A lysine in a helix of the large ribosomal subunit protein bL25 (rplY), from Marinomonas sp., sits where the two chains of an antibody Fv meet. In the starting design, the heavy chain covers the acidic loop that follows this lysine, while the light chain rests on the helix and nearby strands. All structures and outcomes here are computed predictions, with no binding measured.

Target sequence: MSLSINAVARTQEGKGASRRLRNEGLVPAVIYGGETAPVSISFKDNELLKAVGTPGFLTGLVEVTVEGKTEQVLVKALQRHPSTGAVMHMDLQRAQADKAITTRVPLSFINAAQSEGVSKQGGRLTVESKLAEVRCLPANLPEVLTVDVIKGQLDQIFHLSDVILPEGVELVSLLKGEDHDQPIARIGKSKR

Starting design: VH: QVQLVQSGAEVKKPGASVKLSCKASGYTFTKYYINWVRQAPGKGLEWIARIYPGSGKTYYNEKFKGRATLTADKSTSTAYMQLSSLRSEDTAVYFCARDTYTYDSSGYPEYFDYWGQGTTVTVSS VL: DIVMTQSPSSLSASVGDRVTITCKASQDISSYVAWYQQKPGKAPKALIYAASSLQSGVPDRFTGSGSGTDFTLTISSLQPEDFADYFCQQSYDTPYTFGGGTKVEIK

Residues are numbered sequentially along each chain, not by an antibody scheme, and the central lysine is target Lys176.

## Around the acidic loop

Heavy-chain Tyr52 in CDR-H2 only grazes target Asp179, while Gly54 and, in CDR-H3, Asp99 make no lasting contact. What does Tyr52Asn/Gly54Asn/Asp99Glu do?

The modelled interface deteriorates slightly, and the starting design stays. The longer Glu99 hydrogen-bonds to target His180, but heavy-chain Tyr101 and Tyr103 lose their bonds to the target loop's backbone. The new contact may come at their expense.

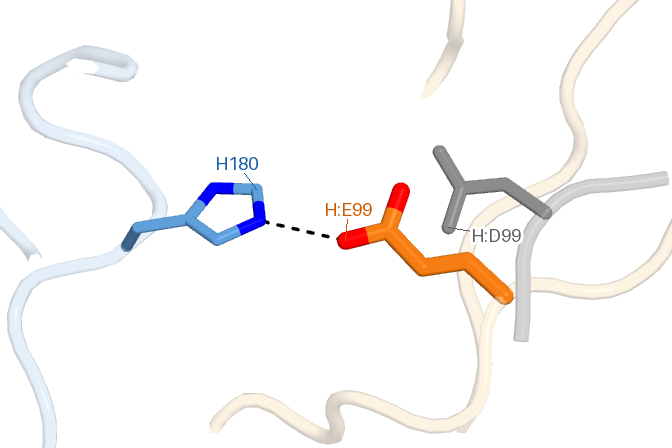
Heavy-chain Asp99Glu beside target His180, with the old side chain gray, the new one orange and the target blue. Only one of the repeated predictions is pictured each time, with dashes for its possible hydrogen bonds; a bond that most other predictions lack is treated as absent in the text.

## A longer acid in CDR-L3

Light-chain Asp93 rests against target Leu175. Does one extra methylene, from Asp93Glu, matter?

The modelled interface improves, making this mutant the best design so far. Glu93 keeps the leucine contact and forms a salt bridge with target Arg135, probably thanks to its longer reach. That appears to outweigh the polar contacts lost at target Lys176.

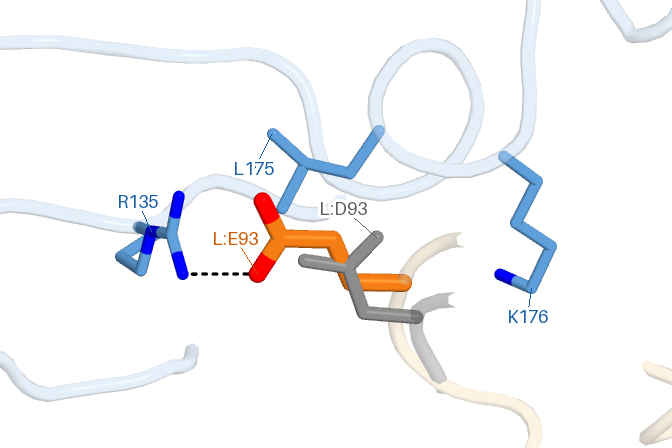
Light-chain Asp93Glu with target Arg135, Leu175 and Lys176.

## Charges on both chains

Heavy-chain Tyr33 and Arg50 both engage target Asp179, and Arg50 also bonds to His180 and the Lys176 backbone. Light-chain Ser30 touches target Thr102. What follows from heavy-chain Tyr33Lys/Arg50Glu with light-chain Ser30Lys?

The modelled interface deteriorates sharply, and the swaps are dropped. The antibody can no longer be placed reliably. Putting an acid where Arg50 paired with Asp179 plausibly causes repulsion, though any of the swaps could contribute.

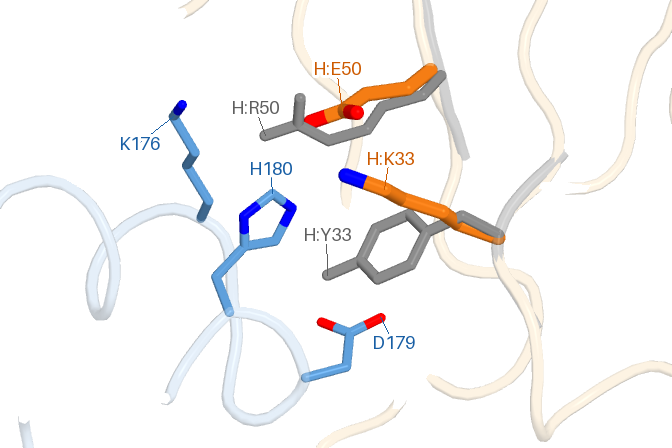
Heavy-chain Tyr33Lys/Arg50Glu with target Lys176, Asp179 and His180, the old binder overlaid on the new pose.

## The edges of CDR-H1 and CDR-H2

In the best design so far, heavy-chain Lys31, Tyr52 and Gly54 have no stable target contact. Can Lys31Arg/Tyr52Asn/Gly54Asn make a difference?

The modelled interface improves slightly, and all three swaps are carried forward. None of the new residues engages the target, so direct contacts do not explain the gain. Farther off, light-chain Ser91 and Tyr96 pick up contacts with target Lys176 as light-chain Tyr32 lets go of it.

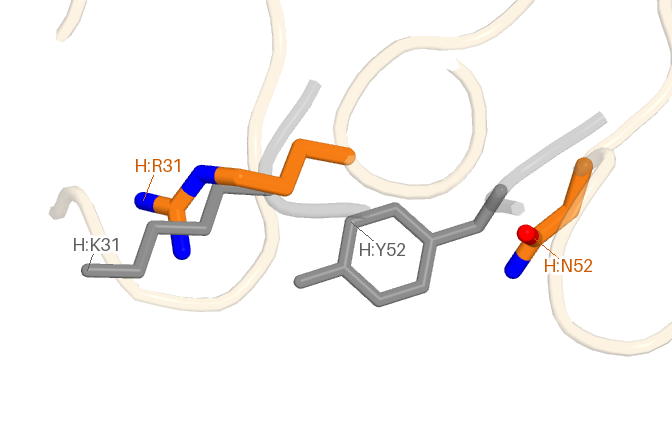
Heavy-chain Lys31Arg/Tyr52Asn, with no target residue near enough to draw.

## Along CDR-H3

Heavy-chain Ser105 brushes target Gln182, while heavy-chain Ile34 and Asp104 have no regular partner on the target. How does Ile34Met/Asp104Glu/Ser105Pro fare?

The modelled interface holds about level, so the mutant is not kept. The Glu104 backbone bonds to target Gln182 and Pro105 meets target Glu128, while light-chain Ser91 loses its bond to Lys176. New contacts need not bring a net gain.

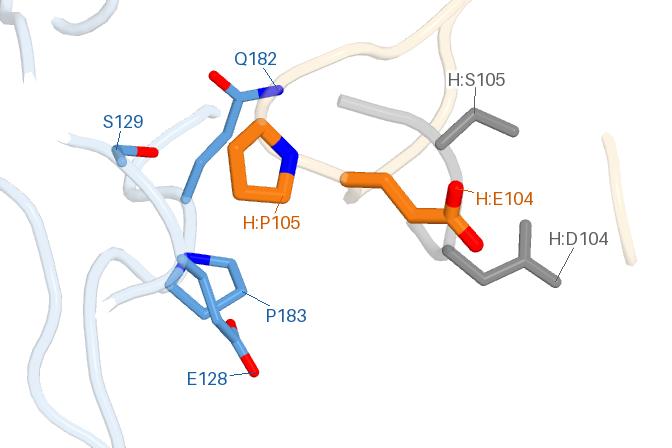
Heavy-chain Asp104Glu/Ser105Pro with target Glu128, Ser129, Gln182 and Pro183, the old binder overlaid on the new pose.

## Amide to acid in CDR-L1

Light-chain Gln27 hydrogen-bonds to target Arg135, and heavy-chain Arg31 makes no lasting contact. What happens with light-chain Gln27Glu and heavy-chain Arg31Lys?

The modelled interface deteriorates a little, and neither swap stays. Glu27 does form a salt bridge with Arg135. That arginine already pairs with light-chain Glu93, so another acid may add little, or the cost may lie in giving up Arg31.

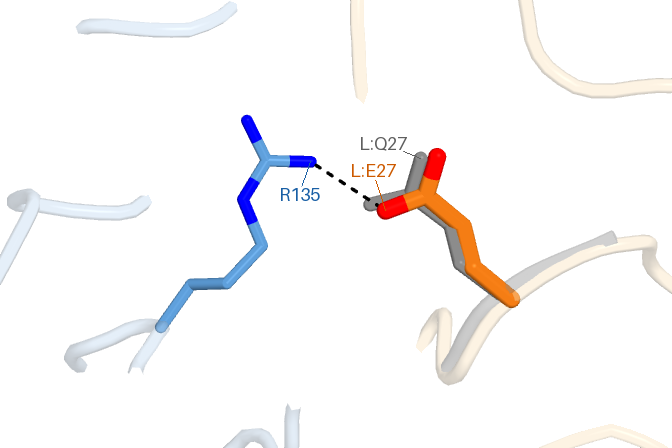
Light-chain Gln27Glu beside target Arg135.

## A larger ring in CDR-H3

Heavy-chain Tyr101 lies against target His180, whereas position 31 of each chain has no firm contact. What comes of heavy-chain Arg31Lys/Tyr101Trp with light-chain Ser31Asp?

The modelled interface is essentially unchanged, and the best design so far stands. Trp101 spans target His180 and Gln182, while the other new residues stay unengaged. Any benefit from the broader ring could be masked by its companions.

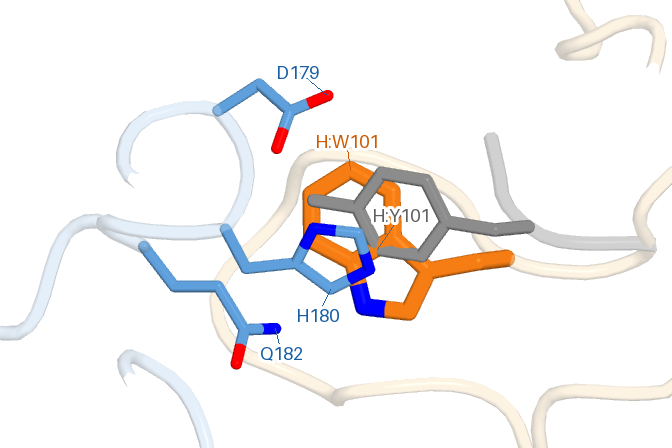
Heavy-chain Tyr101Trp with target Asp179, His180 and Gln182.

## Combining CDR-H3 swaps

Heavy-chain Tyr101 touches target His180, Ser105 skims target Gln182, and Asp104 has no stable partner. What if Tyr101Trp/Asp104Glu/Ser105Pro come together?

Again the modelled interface stays level, and nothing is adopted. Trp101 and the Glu104 backbone reach Gln182, and Pro105 contacts target Glu128, Ser129 and Pro183. However, heavy-chain Glu110 and light-chain Tyr96 no longer rest on target Lys176, which may cancel the gains.

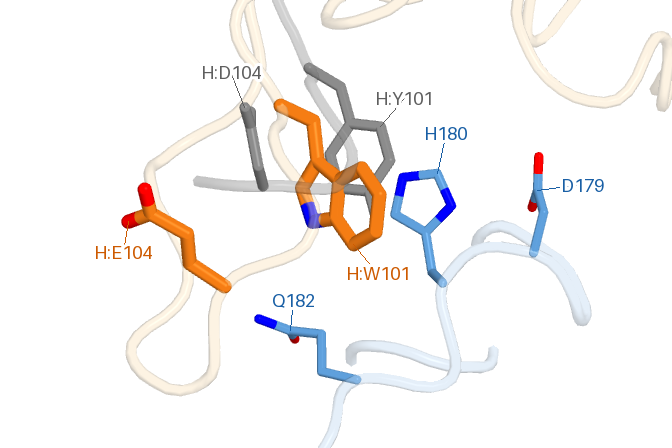
Heavy-chain Tyr101Trp/Asp104Glu with target Asp179, His180 and Gln182.

## A tyrosine on each chain

Heavy-chain Tyr59 lies on target Gly177 and Asp179. Light-chain Tyr92 nestles among target Thr102, Arg135, Val172 and Leu175, hydrogen-bonding to the threonine. What is the effect of heavy-chain Tyr59Lys with light-chain Tyr92Met?

The modelled interface deteriorates greatly, so both tyrosines stay. Lys59 finds no lasting contact, and Met92 loses Leu175 and the bond to Thr102. Flexible chains probably substitute poorly for these flat rings, although the two effects cannot be separated.

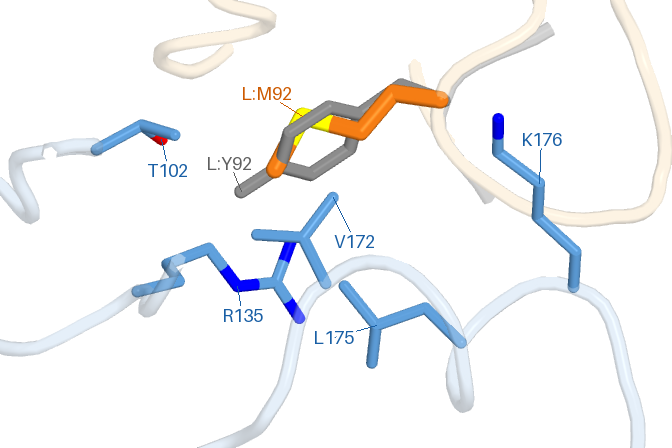
Light-chain Tyr92Met among target Thr102, Arg135, Val172, Leu175 and Lys176.

## Histidine and tryptophan

Heavy-chain Asn35 in CDR-H1 has no persistent target contact, and heavy-chain Tyr101 still leans on target His180. How does Asn35His/Tyr101Trp turn out?

By a slight margin the modelled interface improves, and this becomes the best design so far. Trp101 covers His180 and Gln182, and light-chain Tyr32 and Tyr92 gain contacts with target Lys176, though others there are lost. His35 does not engage the target. Since earlier Trp101 mutants were neutral, the histidine may help indirectly, alone or with the larger ring.

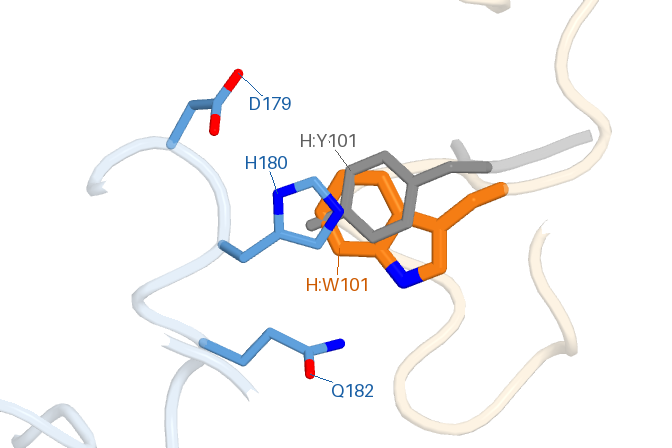
Heavy-chain Tyr101Trp beside target Asp179, His180 and Gln182.

## Proline alone

Heavy-chain Ser105 makes only glancing contact with target Gln182. What does Ser105Pro do by itself?

It leaves the modelled interface about as good as before, and serine stays. Pro105 touches target Glu128 and bonds through its backbone to Ser129, while light-chain Tyr92 loses its backbone bond to Lys176. Proline seems merely tolerated, in line with the earlier mutants that carry it.

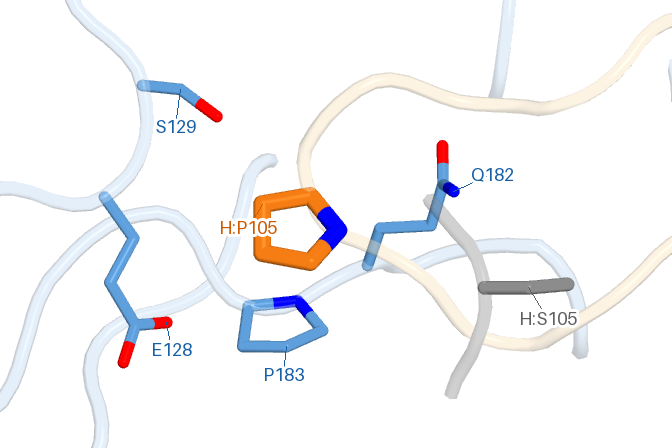
Heavy-chain Ser105Pro with target Glu128, Ser129, Gln182 and Pro183, the old binder overlaid on the new pose.

## A larger ring in CDR-L3

Light-chain Tyr92 bridges the target's strands and helix, while heavy-chain Arg31 and His35 lack stable contacts. What results from light-chain Tyr92Trp with heavy-chain Arg31Lys/His35Asn?

The modelled interface deteriorates severely, leaving no trustworthy arrangement of the complex, and the mutant is discarded. The heavy-chain swaps restore residues that earlier designs accommodate, so suspicion falls on Trp92. It may be too bulky, and it lacks the hydroxyl that bonds to target Thr102.

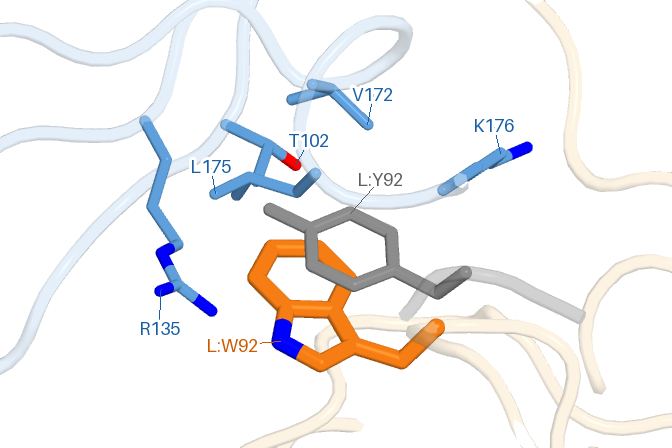
Light-chain Tyr92Trp among target Thr102, Arg135, Val172, Leu175 and Lys176.

## Like for like

Heavy-chain Arg31, Asp104 and Tyr111 have no consistent hold on the target. Does the chemically conservative Arg31Lys/Asp104Glu/Tyr111Trp change anything?

On balance the modelled interface is unchanged, and the swaps are left behind. Only Glu104 reaches the target, just brushing Pro183. Hydrogen bonds gained elsewhere may be offset by heavy-chain Tyr33 losing contacts with target Asp179. Arg31 appears not to be essential.

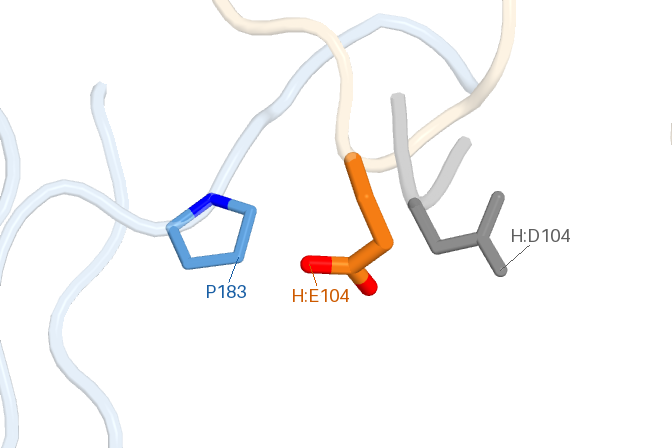
Heavy-chain Asp104Glu near target Pro183.

## Smaller side chains

Heavy-chain Tyr33 lies against target Asp179 and hydrogen-bonds to it. Light-chain Asp28 bonds to target Gln93 and the Thr102 backbone. Where does heavy-chain Tyr33Asn with light-chain Asp28Ala lead?

The modelled interface deteriorates slightly, and the swaps are not kept. Asn33 hardly reaches target Asp179 and His180, and Ala28 only grazes target Ala100. The lost hydrogen bonds probably explain the decline, and its small size suggests they play a supporting role.

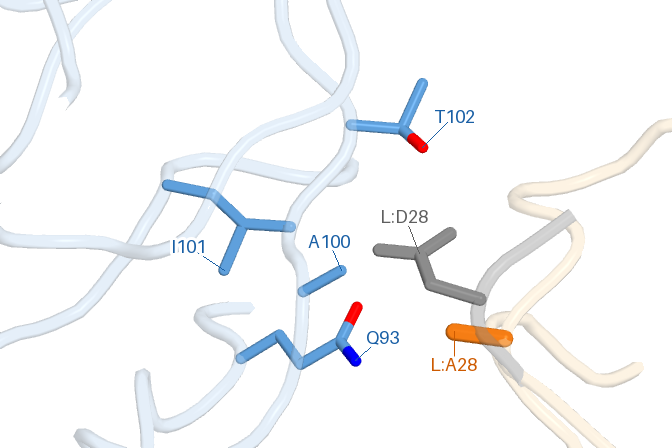
Light-chain Asp28Ala with target Gln93, Ala100, Ile101 and Thr102.

## The resulting design

The best design overall carries heavy-chain Lys31Arg/Asn35His/Tyr52Asn/Gly54Asn/Tyr101Trp and light-chain Asp93Glu. Its modelled interface improves greatly on the start and is predicted with confidence.

Final design: VH: QVQLVQSGAEVKKPGASVKLSCKASGYTFTRYYIHWVRQAPGKGLEWIARINPNSGKTYYNEKFKGRATLTADKSTSTAYMQLSSLRSEDTAVYFCARDTWTYDSSGYPEYFDYWGQGTTVTVSS VL: DIVMTQSPSSLSASVGDRVTITCKASQDISSYVAWYQQKPGKAPKALIYAASSLQSGVPDRFTGSGSGTDFTLTISSLQPEDFADYFCQQSYETPYTFGGGTKVEIK

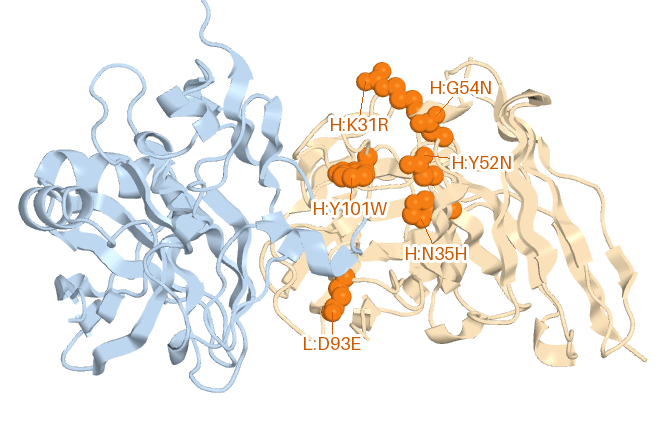
The whole final complex, with the target pale blue, the binder pale orange and side chains that differ from the start as orange spheres.

On the light chain, the predictions favor tyrosine at 92, fitted among target Thr102, Arg135, Val172 and Leu175. The clearest evidence is for glutamate at 93, long enough to pair with Arg135. Light-chain Asp28 and Tyr32 add hydrogen bonds to the target's strands, and Tyr32 and Thr94 flank target Lys176.

On the heavy chain, they favor a positive Arg50 and a hydrogen-bonding Tyr33 facing target Asp179, with aromatic rings at 59, 101 and 103 along the loop from Gly177 to Pro183. Extra contacts from positions 104 and 105 bring no clear predicted benefit. Judging from mutants with several swaps at once, the things to avoid are an acid at heavy-chain 50, lysine in place of the contacting tyrosines, and either a flexible or a bulkier side chain at light-chain 92.